Editing a nanobody against an archaeal DUF296 protein

The target is a DUF296 domain-containing protein from Archaea: MMHKKEGNMVFAKFDKGEDLFESILKLLDIYGIRGGTVLSGIGMLRDFEIGYFNGKEYEKKFVERNHELVALHGSISEDEPRLHLHAGLAGPDHVIIGGHLFGGKVDPLLEITIVVSSFPMKRVYNDKTNLKELSF

The starting nanobody, numbered sequentially along its chain like the target, is: QVQLQESGGGLVQAGGSLRLSCAASGRTFTGYAMAWFRQTPGKEREFVAAITYYRGKTLYADSVKGRLTISRGNAKNTVSLQMNVLKPDDTAVYYCAAQQPSGLLGYDYWGQGTQVTVSS

Backbone model:
């Protein structure tokens, strides 16, 4: 990968074969990121997993073929899970599928912008939703 | 997709030591947090220890601090629980658990469990 930080923004390009989540987590380590937003992501992903939360659990779908990443957004926390990402992905028929993103591999490239907060962000369990929710 | 298998349980006398292992298989484990829980009959599962993917940060229940040590293998697809100075109260089924890097529901995957029995 290549990366650079300017002000509170991190710009990166991930190369073919890199794991999306590992690559983002590496940037969090390099730049000491304790909170922020994945503002933008474009490129392509393969071997990706998307989910829909039905109120009780995630209904997951795994897709092997690389898709155009037309949207990637999310939040970054200091606590686990460090990343909460949603994606929109277009196949060769230009139909967009998407949802909660659980994983993916870069093929052939991915360009990402992260906005870094000056304060830590947390994930706090909420008994009512049964989810770990963003807190700051 | 992720399958977890615990090993290393058994019978041990009080004051003894035991090492539990958990092997994760399936797809990549990048970003997964790993943990150990335990359960005695008639009680809810109790948190024991966790280790993060990032920097290997550890967290322990108060009841096990200083006696149990969680560690993660070099390939990060294995986790171990070193158990020292075991007490009868440590008798339980021990479960390995894993949380996906974006999993908001807590731990997504659970092993079948391994029995630890500490005799007086």
């Amino acid at each position: 990968m290549m990366h650079k930080k300017e002000g509170n923004m991190v710009f990166a390009k991930f190369d073919k074969g890199e794991d999306l989540f590992e690559s983002i987590l590496k940037l969090l380590d390099i730049y000491g990121i304790r909170g922020g937003t994945v503002l933008s992501g474009i490129g392509m992903l393969r071997d990706f997993e998307i989910g829909y939360f039905n109120g009780k659990e995630y209904e997951k779908k795994f897709v092997e073929r690389n898709h155009e990443l037309v949207a990637l957004h999310g939040s970054i926390s200091e606590d686990e899970p460090r990343l909460h990402l949603h994606a929109g992905l277009a196949g060769p028929d230009h139909v967009i599928i998407g949802g909660h993103l659980f994983g993916g591999k870069v093929d052939p490239l991915l360009e990402i912008t992260i906005v870094v907060s000056s304060f830590p962000m947390k994930r706090v369990y909420n008994d009512k939703t049964n989810l770990k929710e963003l807190s700051f | 997709q992720v399958q977890l298998q615990e090993s290393g349980g058994g019978l041990v006398q009080a004051g003894g030591s035991l090492r539990l292992s958990c092997a994760a298989s399936g797809r990549t484990f990048t970003g997964y947090a790993m943990a150990w829980f335990r359960q005695t009959p008639g009680k809810e599962r109790e948190f024991v220890a966790a280790i993060t993917y990032y920097r290997g940060k550890t967290l322990y229940a108060d009841s096990v601090k200083g006696r149990l040590t969680i560690s993660r293998g070099n390939a990060k697809n294995t986790v171990s629980l070193q158990m020292n100075v075991l007490k009868p109260d440590d008798t339980a089924v021990y479960y390995c658990a894993a949380q996906q890097p974006s999993g908001l529901l807590g731990y997504d995957y659970w092993g079948q469990g391994t029995q630890v029995t500490v005799s007086s």

Every structure and binding effect described here comes from prediction rather than measurement.

1. Q: Is Y54H, in CDR2, predicted to be beneficial, detrimental or neutral? A: Beneficial. The tyrosine only grazes target L25 and D29. Histidine packs against both and against R82, hydrogen-bonding to D29, R82 and the L25 backbone, while its own backbone bonds to E80. A smaller ring that can donate and accept hydrogen bonds seems to suit this polar patch. This mutant becomes the baseline.

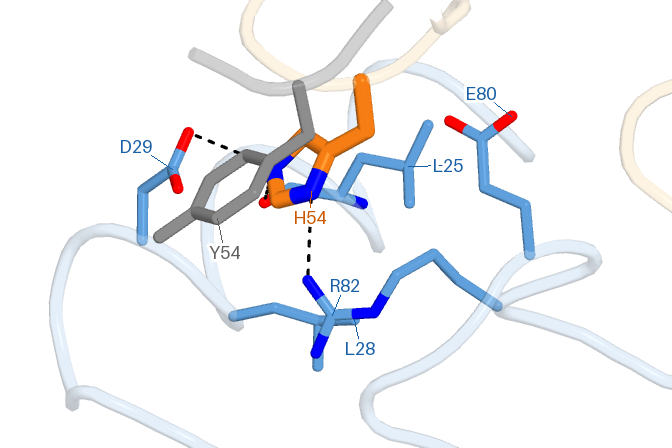
Y54H near target L25, D29, E80 and R82, with the old side chain gray, the new one orange and target residues blue. These views use one predicted model apiece and draw its polar contacts as dashes; the text follows the consensus of the predictions, so the two can differ.

2. Q: Should we expect L104I, in CDR3, to weaken or strengthen binding? A: To weaken it. Both side chains pack against target H84 and L131, and both residues keep a backbone hydrogen bond with K132. Isoleucine trades target P81 for H100, a small exchange that does not explain the loss.

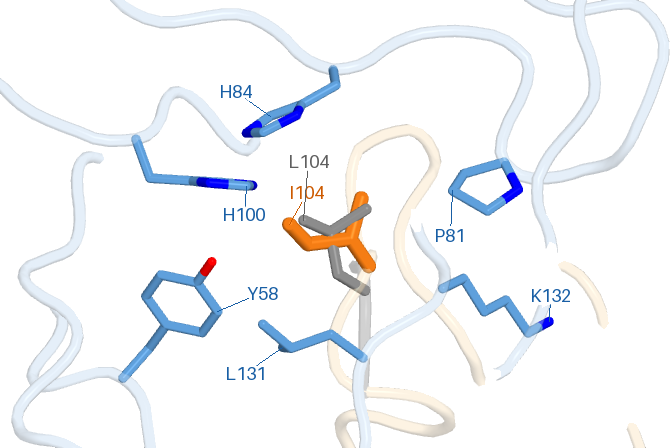
L104I among target P81, H84, H100, L131 and K132.

3. Q: What's the predicted binding verdict on R27W, in CDR1? A: Strongly unfavorable. Arginine rests against target F62, whereas the tryptophan mutant cannot be placed on the target with confidence. A rigid double ring may fit poorly where a flexible chain lay, but there are no reliable contacts to check.

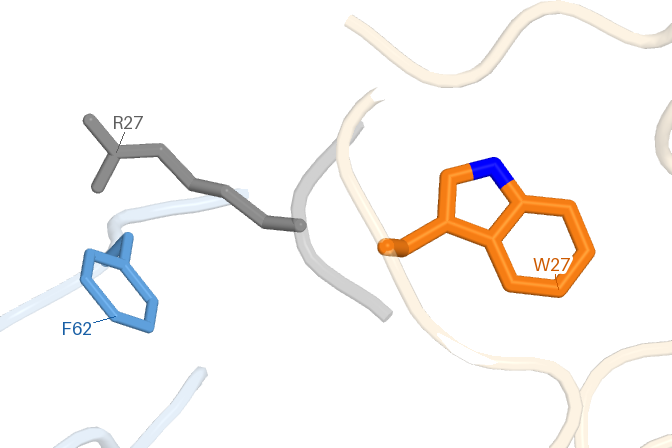
R27W beside target F62, with the mutant laid onto the earlier pose.

4. Q: True or false: relative to the baseline, Q99L in CDR3 is predicted to favor binding. A: False; it would disfavor it. Glutamine brushes target P81 and K132, and leucine merely brushes E80. Meanwhile, binder Y53 and H54 lose their backbone bonds to target E80, so the cost may be indirect, through the seating of CDR2.

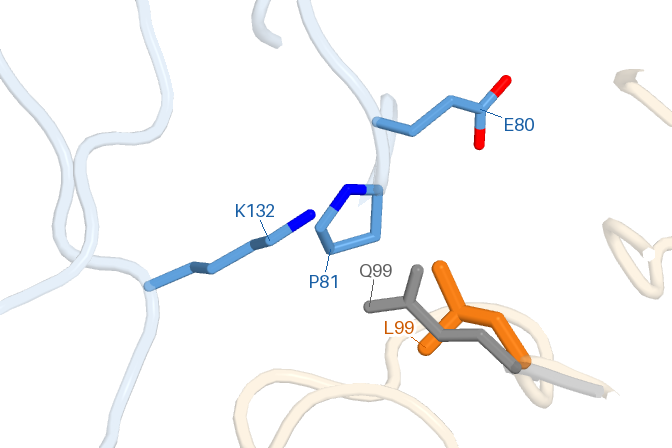
Q99L near target E80, P81 and K132.

5. Q: Does Q100T, in CDR3, strengthen or weaken the modelled complex? A: It strengthens it. Threonine gives up glutamine's hydrogen bonds to target E49 and K60 but still packs on F102. CDR1 also resettles: binder R27 leaves target F62 to bond with the D47 backbone, and binder T28 meets D19. A compact, branched side chain may let the loops sit better, outweighing the lost bonds. The baseline now carries Y54H and Q100T.

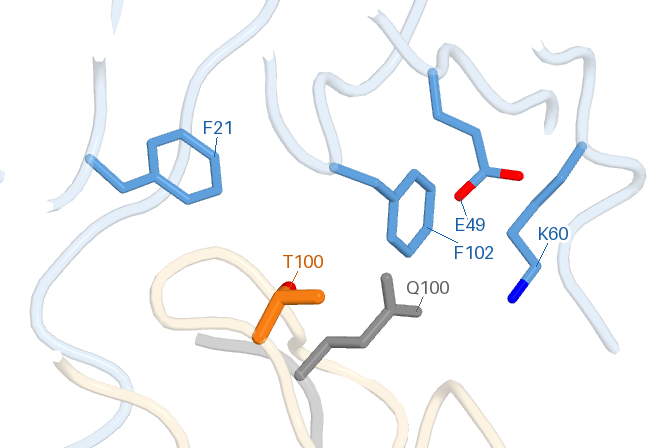
Q100T with target F21, E49, K60 and F102.

6. Q: Which predicted label fits R27N, P101L and Y109R together: beneficial, detrimental or neutral? A: Severely detrimental, with no trustworthy pose. In the baseline, binder R27 bonds to the target D47 backbone and Y109 to E49. Binder P101 nestles against target F21, L25 and L83, with backbone bonds to R82 and L83. All three anchors change at once, so we cannot assign the blame.

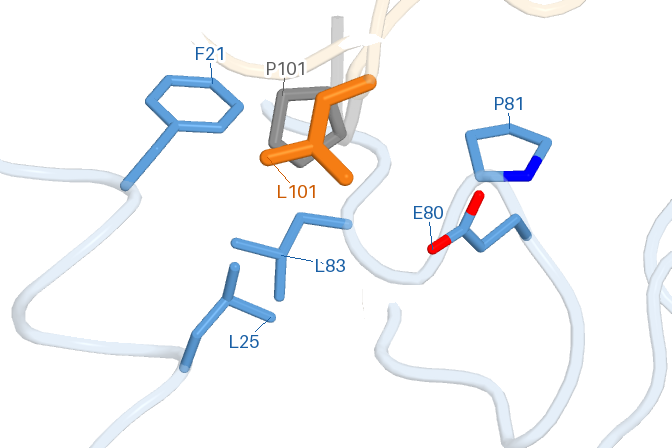
P101L near target F21, L25, P81 and L83.

7. Q: Are T28Y and G31E in CDR1, with Y109A in CDR3, predicted to weaken or strengthen binding? A: To weaken it greatly. Binder T28 had packed on target D19, G31 had skimmed L25, and Y109 had held E49. None of the replacements keeps a steady contact, and the pose shifts. Glutamate may be unwelcome near the acidic D19 and E22 of the target, though this mutant cannot separate the edits.

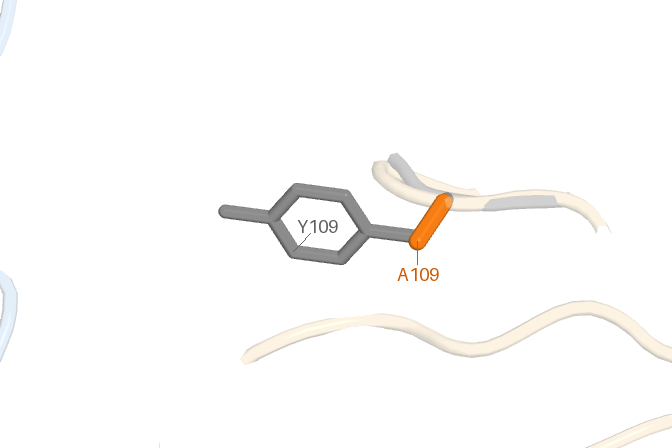
Y109A, with the old binder laid onto the new pose and no target residue close enough to draw.

8. Q: What's the computed verdict on the CDR1 edits R27K, T28A and Y32L? A: Unfavorable: weaker binding. Lysine exchanges arginine's contacts with target D47 and G103 for packing on F62 and a salt bridge to E64. Alanine touches target D47 instead of D19, and leucine loses tyrosine's faint contact with F102. A new salt bridge, then, does not guarantee a gain.

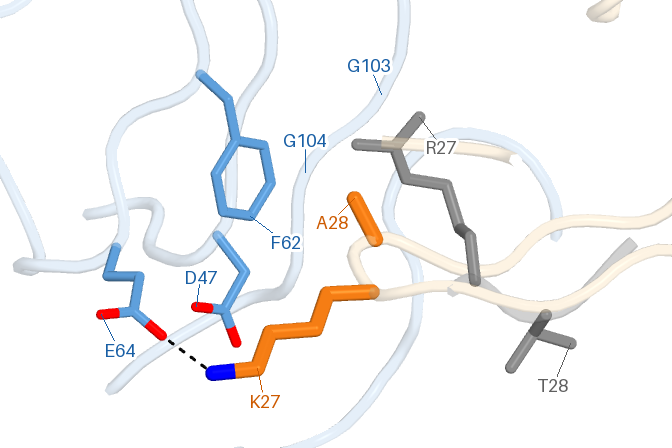
R27K and T28A near target D47, F62, E64 and G103, with the old binder laid onto the new pose.

9. Q: True or false: G103D, in CDR3, should favor binding in the model. A: False; it should disfavor it. Glycine scarcely meets the target, while aspartate packs on Y58 and F102. Salt bridges appear elsewhere, but binder P101 loses its packing on target L83, and S102 its bond to the L85 backbone. Adding a side chain here probably disturbs the neighboring anchors.

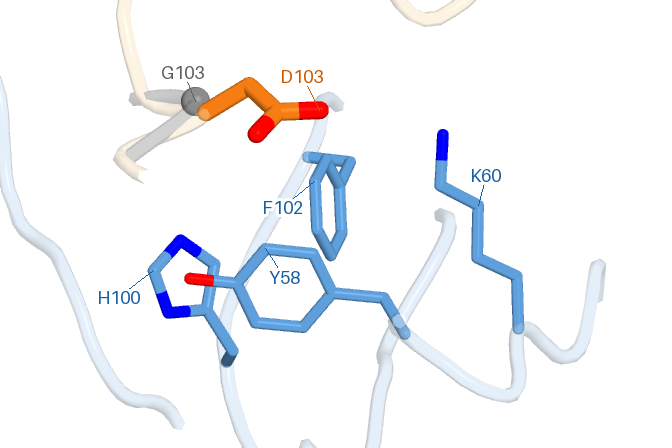
G103D among target Y58, K60, H100 and F102.

10. Q: Is T100G expected to strengthen or weaken the complex? A: To weaken it sharply. Threonine's packing on target F102 disappears, and glycine only grazes P81. Binder S102 also loses its packing on target L83, and Y109 on E49. Position 100 apparently needs some side chain, both to cover the aromatic ring and to steady CDR3.

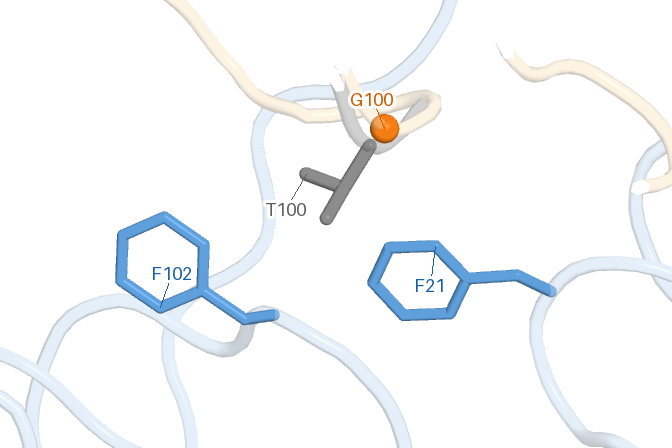
T100G beside target F21 and F102.

11. Q: How would the prediction label G31N, in CDR1: beneficial, detrimental or neutral? A: Detrimental. Asparagine reaches target E22 and L25, where glycine only skimmed L25. However, binder T28 lets go of target D19, and T30 of E22. The added side chain seems to displace its neighbors' contacts.

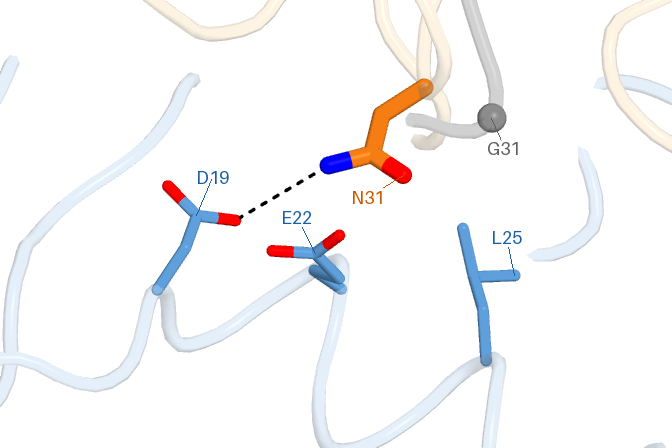
G31N near target D19, E22 and L25.

12. Q: Does Y109S, in CDR3, weaken or strengthen predicted binding? A: It weakens it greatly. Tyrosine both packs against target E49 and hydrogen-bonds to it, while serine makes no lasting contact. The pose shifts, and binder R27 loses target D47. Serine keeps a hydroxyl, so the ring's reach and surface are probably what count, consistent with the earlier mutant containing Y109A.

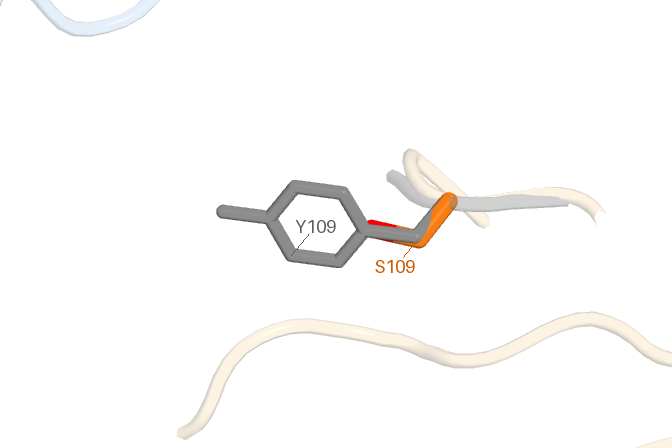
Y109S, with the old binder laid onto the new pose and no target residue within drawing range.

13. Q: What's the modelled binding verdict on H54Y, G103L and L105I? A: Unfavorable. Tyrosine keeps the backbone bond to target E80, by now histidine's only steady contact, and adds packing there. Leucine at 103 reaches target Y58 and F102, as aspartate did. Isoleucine at 105 retains target Y58, N130 and L131 but drops F53 and E57. Crowding in CDR3 is plausible, though no edit is isolated.

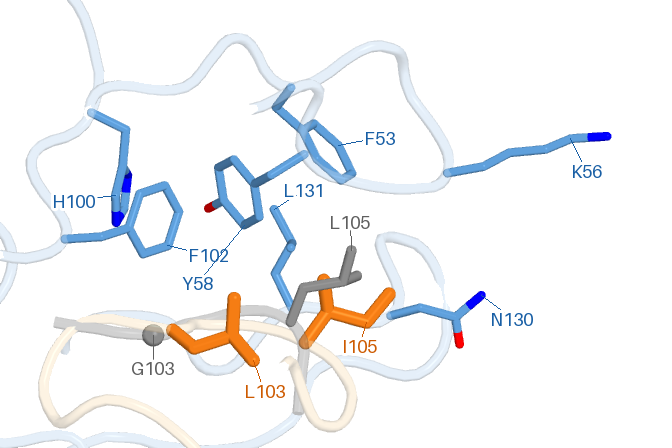
L105I and G103L near target F53, Y58, F102, N130 and L131.

14. Q: True or false: Y53G, L104I and L105A together are predicted to favor binding. A: True. Glycine preserves the backbone bond from position 53 to target E80. Isoleucine adds target P81 and L131 to the baseline's packing on H84 and H100, while alanine retains only Y58 of leucine's partners. Since L104I alone fared worse on an earlier baseline, context seems to matter: smaller side chains may let isoleucine settle. The credit belongs to the set, and all three edits join the baseline.

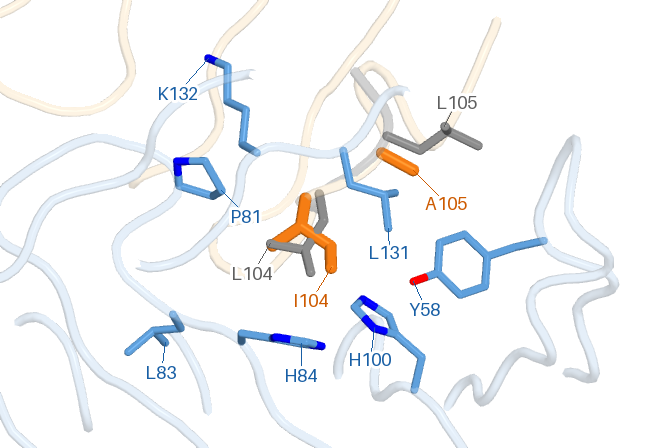
L104I and L105A among target Y58, P81, H84, H100 and L131.

15. Q: Do H54Y, T100S and G103L strengthen or weaken the predicted complex? A: They weaken it markedly. The binder adopts a different pose, with tyrosine against target D19, F21, E22 and L25, away from E80. Serine keeps target F102 but loses threonine's contact with F21. Leucine packs on target H84 and makes a backbone bond with K132, roles that belonged to binder I104. This suggests CDR3 has slipped out of register.

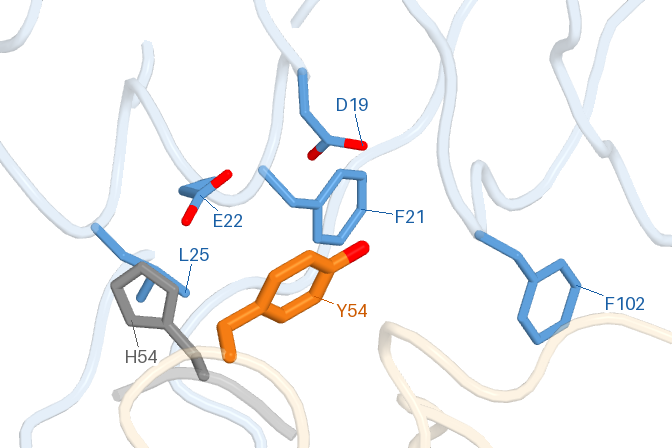
H54Y near target D19, F21, E22 and L25, with the old binder laid onto the new pose.

16. Q: Are H54Y, I104P and A105G, as a set, computed to be beneficial, detrimental or neutral? A: Highly detrimental. Tyrosine keeps the backbone bond to target E80 and packs on E80 and R82. Proline holds target K132 and L131 and gains Y58, but abandons P81, H84 and H100. Glycine loses alanine's contact with Y58. Poorer filling around position 104 is a likely contributor, though the edits are not tested separately.

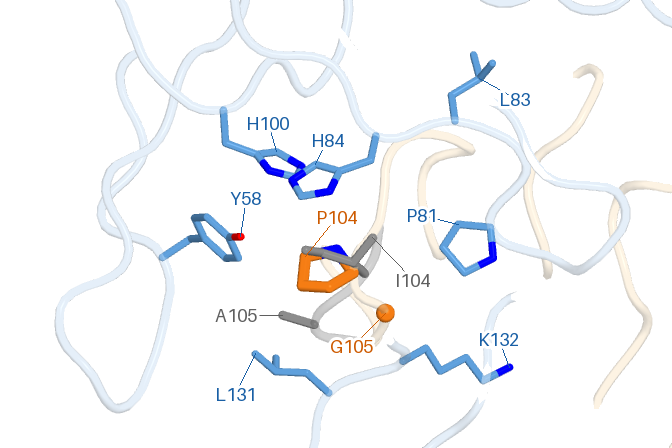
I104P and A105G among target Y58, P81, H84, H100 and L131.

17. Q: Would P101K, in CDR3, be expected to weaken or strengthen binding? A: To weaken it drastically; no reliable pose emerges. Proline fits against target F21, L25 and L83 while restraining the loop's backbone. Lysine probably offers that greasy patch an unwelcome charge and removes the restraint. The mutant containing uncharged P101L also lost its pose, so shape may matter too.

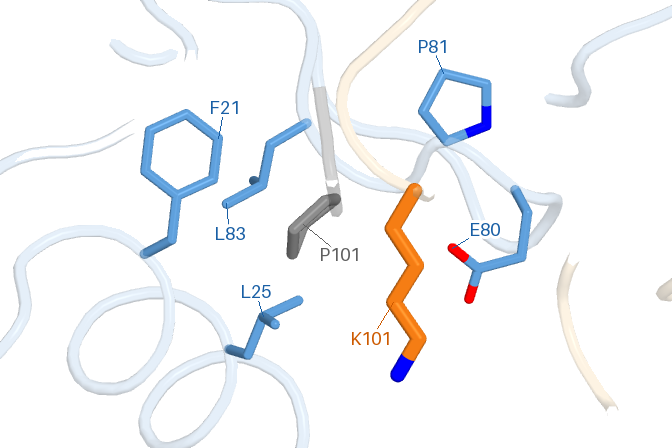
P101K near target F21, L25, P81 and L83.

The best design is mutant 14, which carries Y53G, Y54H, Q100T, L104I and L105A. It has a confidently modelled interface and is predicted to bind far better than the start.

Its sequence is: QVQLQESGGGLVQAGGSLRLSCAASGRTFTGYAMAWFRQTPGKEREFVAAITGHRGKTLYADSVKGRLTISRGNAKNTVSLQMNVLKPDDTAVYYCAAQTPSGIAGYDYWGQGTQVTVSS

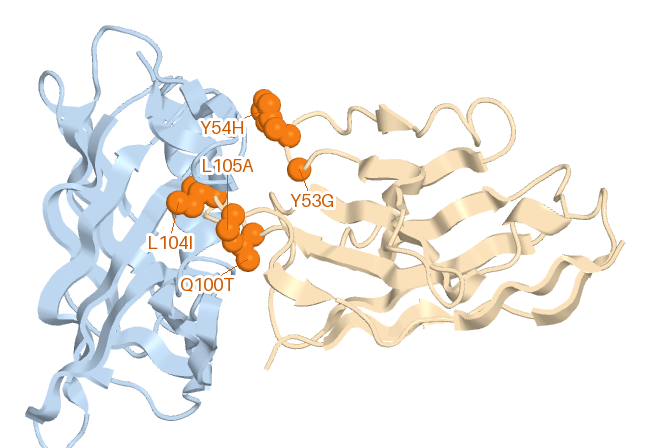
The final complex, with the target pale blue, the binder pale orange and side chains that differ from the start as orange spheres.

What does this target want? The predictions favor an interface carried mainly by CDR3: compact threonine at 100 against target F21 and F102, proline at 101 against F21, L25 and L83, and a branched hydrophobic side chain at 104 among P81, H84, H100 and L131. Binder S102, never edited, supplies hydrogen bonds to target L85, H100 and L101, and tyrosine at 109 reaches E49. Around this core, they favor arginine at 27 near target D47, histidine at 54 with its backbone bonded to E80, and small residues at 53 and 105, supported only in combination with I104.

They disfavor adding side chains at binder glycines 31 and 103, stripping them from 100 or 109, and placing tryptophan at 27, leucine at 99 or lysine at 101. New contacts appear to help only when the existing anchors stay seated.